The target was an SCP2 domain-containing protein from Alphaproteobacteria.

Target sequence: MTLRSLADLVNDDVALVRRGRYLSTSFIVGIGKDDWLVTVENGKIADVKTPPPLMASSAFAIRASKSVWDALWKPFPAPGYHDIFAMTKSGEMTIDGDLYPMMANLQYLKDILAAPRGNS

Starting binder, an 83-residue minibinder: GEEIEELLEEAEELAENGEFDDVDGLMNKNAPKLSKSFGEDPLKFLKVMKKVVEIAIKKKGPGDYQDQYEFIEDKIEEEEESQ

Here is the predicted structure of the unmutated complex.
């Protein structure tokens, strides 16, 4: 599983784009040792790059091992692996940086980061 | 300050009226001020967001909101232990 399909999965979901329509930000998704830069513009995924460009900035980073992301992205995840908040509670996923964009858009970020589940 | 408190009170009022899209708008349109305030005093913002999510649970059912509620509570507890 990778984030290469994220834009297609999110941007075709009209309700999801509408939910995030006030958010524009960029953030890092760390999958094991691989960093992905995700850029959101008014609820659409504008860009997904790996590795992040050297001069890129991001508001926050959310990181876990590849196996933790794979568990989230299973079609029927086990309890405790069903969303990013459950995994941060267990300590298997970490979030660092400016947390305000996440705190203001919890449902949206949860949903876009779960979107690859639909492509498994 | 007084402007931040007014924004947070507006967020609660919008949630009480079921206007959750407008809460999202308020939080993102005022992000520079609210983000700075969050960095200086996270508890004020977190407690309002906890209440907003509680209202969402009451009006729409727990669904995905239960995990958000617990995440916010964990952040509140973390901040209270650091103060």
């Amino acid at each position: 599983m990778t984030l290469r399909s994220l834009a297609d999965l999110v941007n075709d979901d009209v309700a999801l784009v509408r939910r995030g329509r006030y958010l524009s930000t960029s953030f890092i998704v760390g999958i094991g040792k691989d960093d992905w830069l995700v850029t959101v513009e008014n609820g659409k995924i504008a860009d997904v790059k790996t590795p992040p460009p050297l001069m890129a900035s991001s508001a926050f980073a959310i990181r876990a091992s590849k196996s933790v992301w794979d568990a989230l992205w299973k079609p029927f995840p086990a309890p405790g692996y069903h969303d990013i908040f459950a995994m941060t509670k267990s300590g298997e996923m970490t979030i660092d940086g400016d947390l305000y964009p996440m705190m203001a858009n919890l449902q949206y970020l949860k949903d876009i980061l779960a979107a690859p589940r639909g492509n498994s | 300050g007084e402007e931040i408190e007014e924004l947070l009170e507006e967020a609660e009022e919008l949630a009480e009226n079921g206007e959750f899209d407008d809460v999202d708008g308020l939080m993102n349109k005022n992000a520079p001020k609210l983000s700075k305030s969050f960095g200086e005093d996270p508890l004020k913002f977190l407690k309002v967001m906890k209440k907003v999510v509680e209202i969402a649970i009451k009006k729409k059912g727990p669904g995905d909101y239960q995990d958000q509620y617990e995440f916010i509570e964990d952040k509140i507890e973390e901040e209270e232990e650091s103060q």

All structures and effects described here were predicted by computation, and none was verified by measurement.

The binder with D67->K, in helix 4, was predicted to underperform the reference (the best design so far, here the starting one). D67 had hydrogen-bonded to target H82 and rested against the like-charged target D83. Lysine kept the hydrogen bond but left D83, and binder Q68 lost packing on target F85 and Q107. Relieving the repulsion apparently did not repay the looser fit.

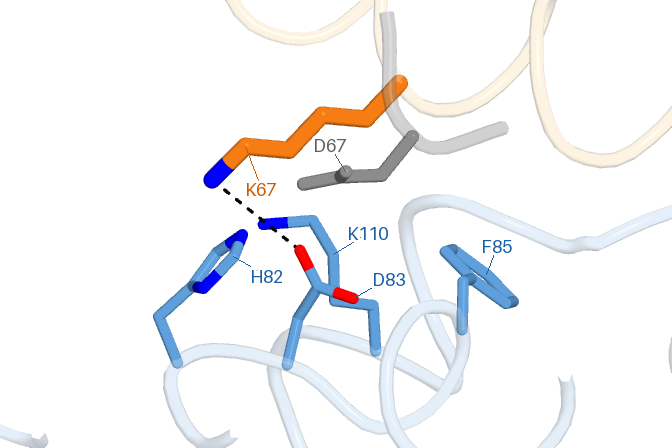
D67->K near target H82, D83, F85 and K110, with the old side chain gray, the new one orange and target residues blue. Here and below, any dashes link polar atoms that lie close in one sampled model; the text counts only contacts that most of the models share.

With D21->Q in helix 2, predicted binding fell sharply. The aspartate had formed salt bridges with target R18 and R21, whereas glutamine only hydrogen-bonded to and lay against R21. A neutral amide was probably a poor substitute for an acid beside these arginines.

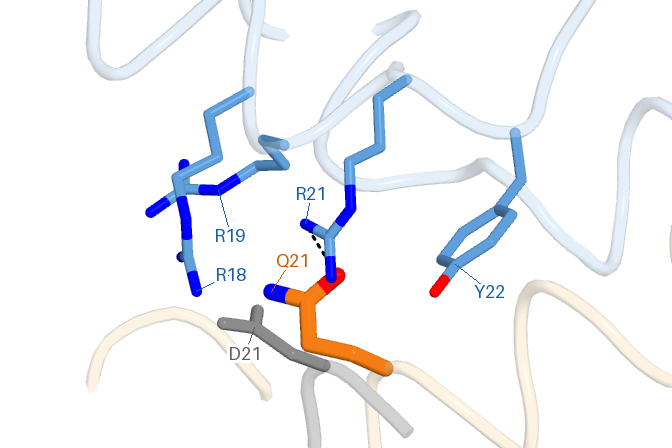
D21->Q with target R18, R19, R21 and Y22.

The variant combining K29->R, Q68->M and I72->L was expected to bind far less avidly than the reference. K29, in helix 2, had touched target Y22. In helix 4, Q68 had hydrogen-bonded to target Q107 and I72 had contacted target L106. The variant could not be placed reliably on the target, so its contacts offered no explanation.

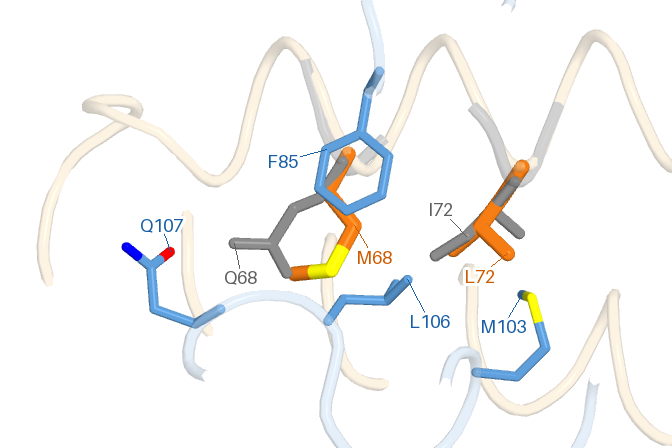
Q68->M and I72->L laid onto the earlier design's pose, with target F85, M103, L106 and Q107.

The binder with Q68->L was predicted to fall short of the reference. Leucine kept glutamine's packing on target F85 and L106 and reached M103, but could not hydrogen-bond to Q107. Binder D21 also lost its salt bridges. The added hydrophobic contact seemed not to offset these polar losses.

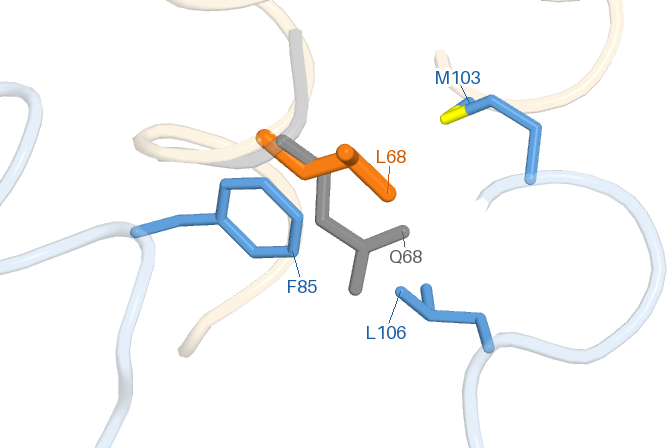
Q68->L with target F85, M103 and L106, the old binder laid onto the new pose.

With N28->Q, L34->I and D74->Q in place, modelled binding dropped steeply. In helix 2, N28 had lain against target Y22 and hydrogen-bonded to N105, while L34 had touched target Y100. D74, in helix 4, had only grazed target K89. No dependable binding mode emerged, and the loss could not be traced to any one change.

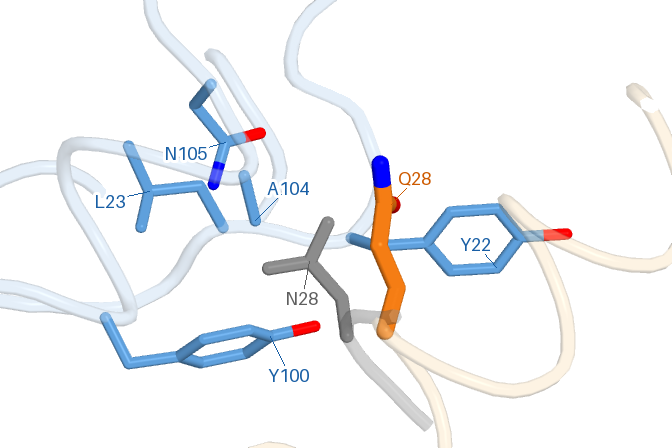
N28->Q with target Y22, L23, Y100, A104 and N105.

The Q68->D variant was expected to bind more avidly than the reference. Like glutamine, aspartate contacted target F85 and L106 and hydrogen-bonded to Q107, but it added a salt bridge with K110. That pairing plausibly outweighed the nearby negative charge of target D83 and the loss of binder D64's hydrogen bond to Q107. This variant became the reference.

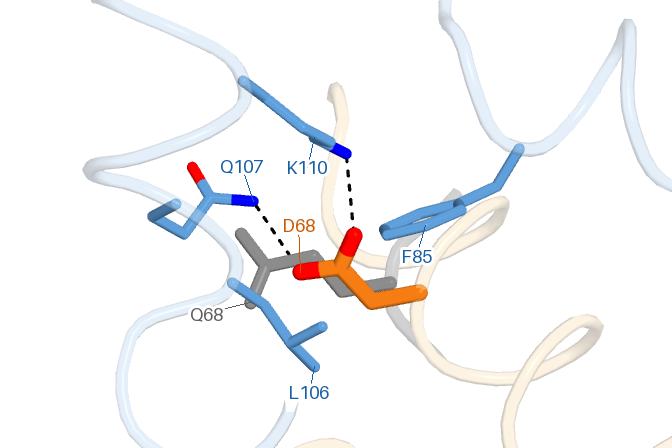
Q68->D with target F85, L106, Q107 and K110.

The binder with D68->P was predicted to underperform the new reference by a wide margin. Proline kept only the contact with target L106, giving up F85, the Q107 hydrogen bond and the K110 salt bridge. Lacking a backbone NH, it may also have strained helix 4.

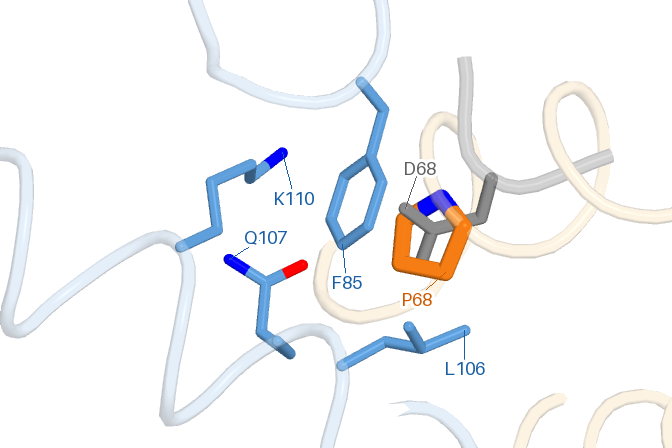
D68->P with target F85, L106, Q107 and K110.

With S35->R in helix 2, computed binding declined. Arginine preserved serine's contact with target Y100 and added packing and a salt bridge with target D98. These apparent gains did not explain the outcome.

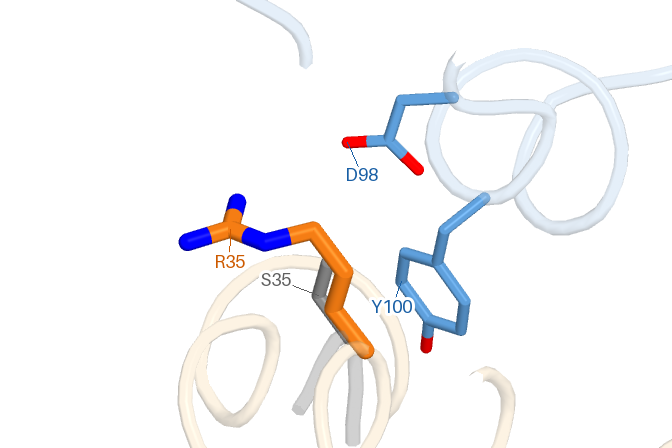
S35->R with target D98 and Y100.

The D64->E variant was expected to bind much less tightly than the reference. D64, in helix 4, had sat near target D83 and made a backbone hydrogen bond with K110. Glutamate lost that bond and merely brushed D83, Q107 and K110. Since the charge was unchanged, the extra length was the likely problem.

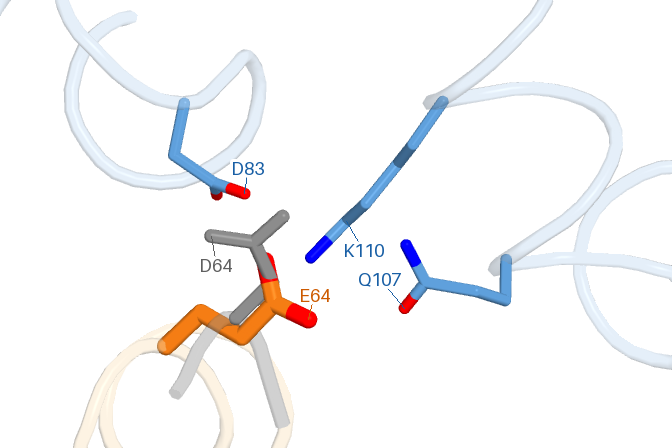
D64->E with target D83, Q107 and K110.

The binder with F45->M, in helix 3, was predicted to trail the reference. Phenylalanine had spanned target Y100 and M103, but methionine reached only Y100. Although binder M49 picked up M103, the flexible chain probably covered this hydrophobic surface less well than the ring.

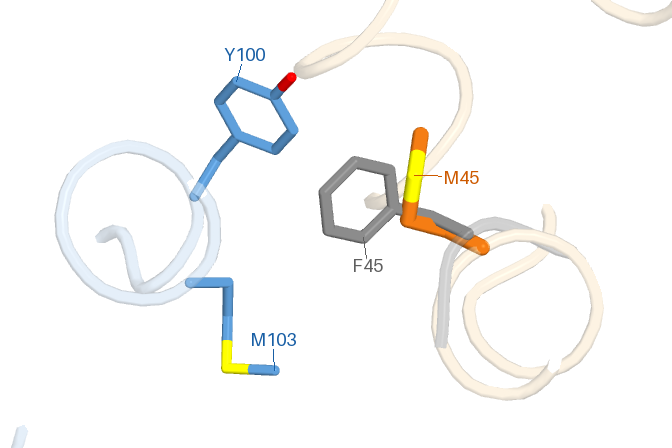
F45->M with target Y100 and M103.

With L7->I, M27->K and N28->S in place, predicted binding fell a long way. Position 7, in helix 1, made no lasting target contact with either residue. In helix 2, K27 kept methionine's backbone hydrogen bond to target Y100 and added a hydrogen bond to the backbone of A104. S28 bonded to the backbone of target Y22 but lost asparagine's link to N105, and binder K29 left Y22. Those losses may have mattered, though no change was tested separately.

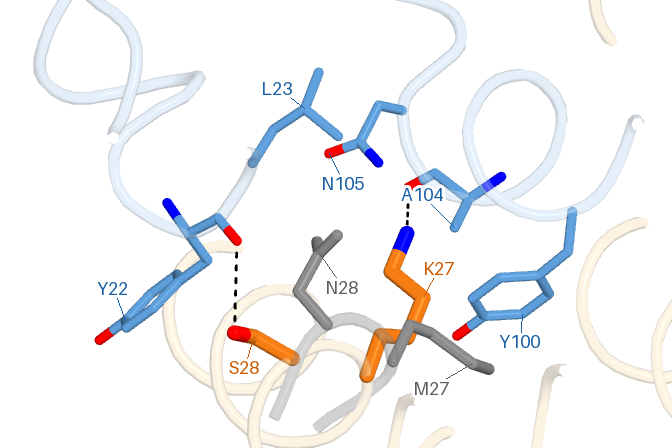
N28->S and M27->K with target Y22, L23, Y100, A104 and N105.

The variant carrying F38->Y, Y65->K and D68->L was expected to bind far more weakly than the reference. F38, in helix 2, had nestled against target L99, Y100 and M103. Tyrosine instead touched D98 and L99 and hydrogen-bonded to the G97 backbone. In helix 4, K65 lost tyrosine's contact with target Q107, and L68 traded the polar bonds to Q107 and K110 for packing on M103. The binder also shifted on the target. The result fitted the earlier cost of leucine at 68, without isolating it.

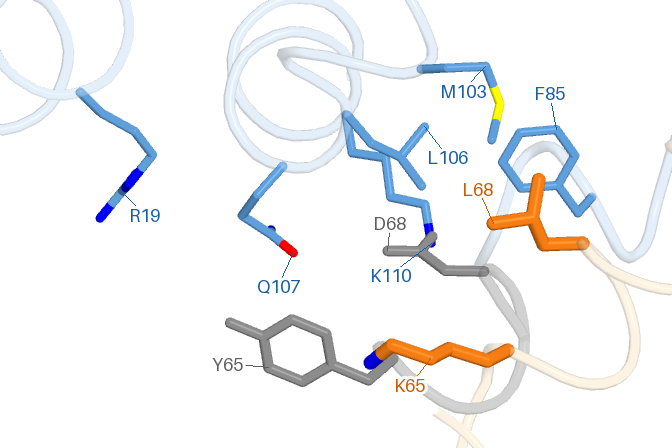
D68->L and Y65->K with target R19, F85, M103, L106, Q107 and K110.

The binder with S35->R, P42->V and D67->T was predicted to outbind the reference. R35 again paired with target D98. V42, in helix 3, reached target L99, where proline had made no persistent contact. T67 gave up the hydrogen bond to target H82, but replaced the repulsion from D83 with a hydrogen bond, bonded to K110 and fitted against F85 and A86. Binder D22 and D24 also gained salt bridges with target R18 and R19, respectively. Because S35->R alone had been unfavorable, the gain probably involved one or both of the other changes. All three were carried forward into the new reference.

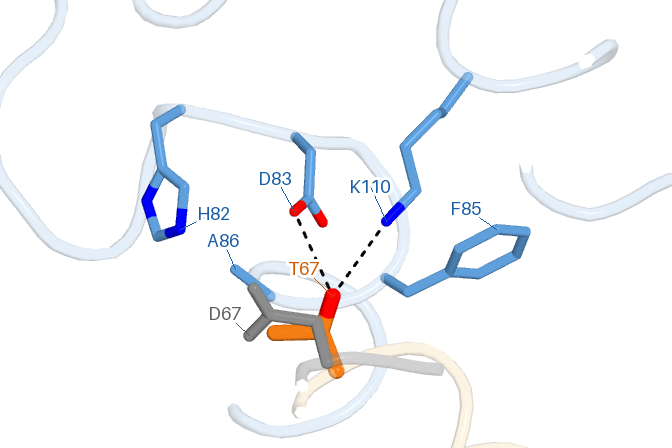
D67->T with target H82, D83, F85, A86 and K110.

With F38->Q, F71->M and I72->S in place, modelled binding dropped heavily. F38 had by then only skimmed target Y100. In helix 4, however, F71 had been seated among target F85, T88, I95, M102, M103 and L106, with I72 against M103 and L106. No trustworthy placement was found for the variant. Stripping hydrophobic bulk from this patch was a plausible cause, but the changes could not be separated.

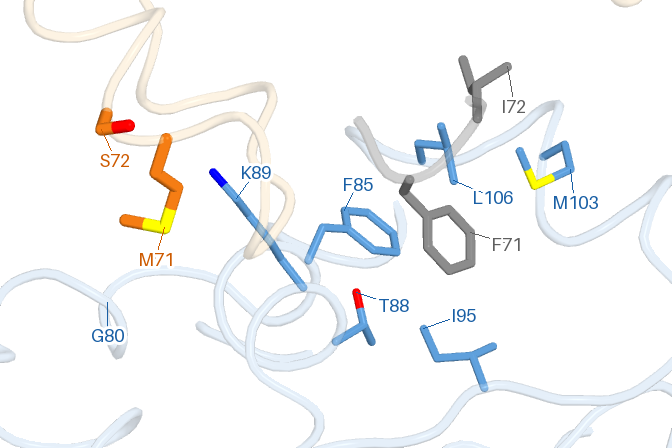
F71->M and I72->S laid onto the earlier design's pose, with target F85, T88, I95, M103 and L106 among the residues shown.

The G25->L variant was expected to bind more tightly than the reference. Glycine, in helix 2, had hardly reached target R19, whereas leucine lay against target R18 and Y22. Binder D24 gained packing on R19, while binder N28 lost a backbone hydrogen bond with target A104. Leucine likely filled unused space, and it may also have steadied the helix. This variant became the reference.

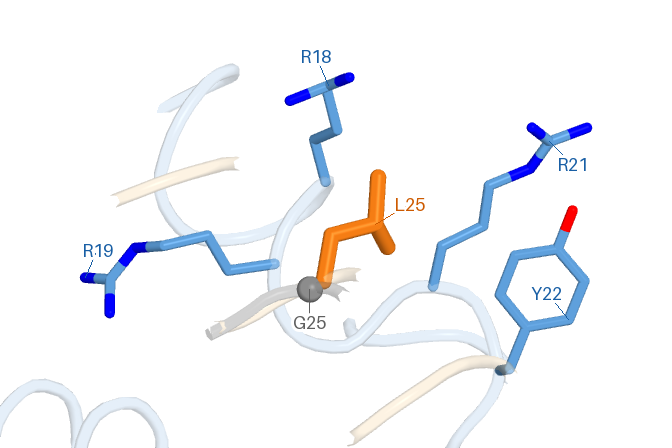
G25->L with target R18, R19, R21 and Y22.

The binder with L25->A, N28->D and T67->D was predicted to fall far below the reference. A25 still touched target Y22 but no longer R18. D28 kept the hydrogen bond to target N105, but exchanged bonds to the backbone of target R21 and Y22 for one to L23. D67 restored the repulsion from target D83 and lost threonine's hydrogen bonds and its contacts with F85 and A86. Any of these could have contributed.

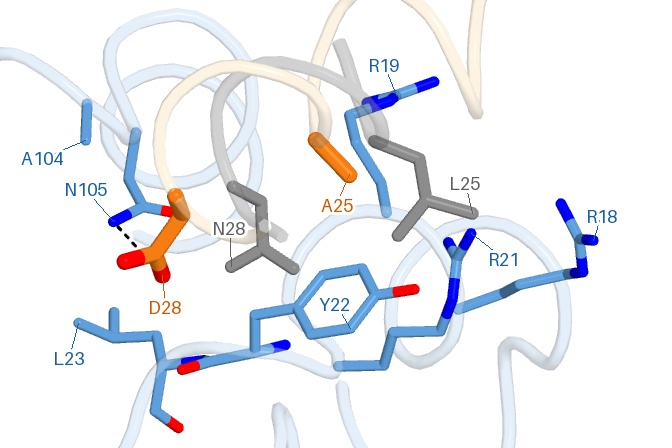
N28->D and L25->A with target R18, R19, R21, Y22, L23, A104 and N105.

The best design overall was the G25->L variant, which also carried S35->R, P42->V, D67->T and Q68->D. It was predicted to bind far better than the starting binder, through a confidently modelled interface.

Final sequence: GEEIEELLEEAEELAENGEFDDVDLLMNKNAPKLRKSFGEDVLKFLKVMKKVVEIAIKKKGPGDYQTDYEFIEDKIEEEEESQ

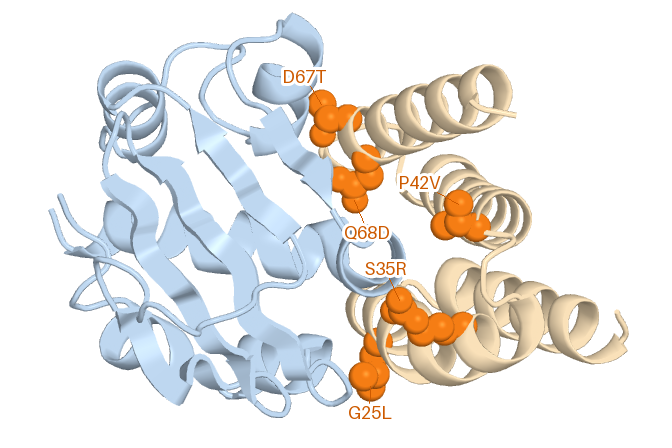
The final complex, with the target pale blue, the binder pale orange and side chains that differ from the start as orange spheres.

Overall, the predictions favored a hydrophobic center with closely fitted polar edges. At the center, binder F45 covered target Y100, M103 and A104, and binder F71 sat among target F85, I95, M102, M103 and L106, with binder V42, L46, M49 and I72 packed nearby. Toward the target's arginine-rich stretch, the predictions favored an acid at binder position 21, joined by D22 and D24, and a leucine at 25 against target R18 and Y22. Binder N28 linked target Y22 and N105, and was replaced only in multiple changes that fared badly. Near target D83, Q107 and K110, short side chains were preferred: aspartate at 64 and 68 and, on the evidence of combined changes only, threonine at 67.

The predictions argued against neutralizing position 21, lengthening 64, placing lysine at 67 or leucine or proline at 68, and replacing the ring at 45 with methionine. They also showed that a new salt bridge did not ensure stronger modelled binding, since one accompanied a gain at position 68 but a loss when 35 was changed alone.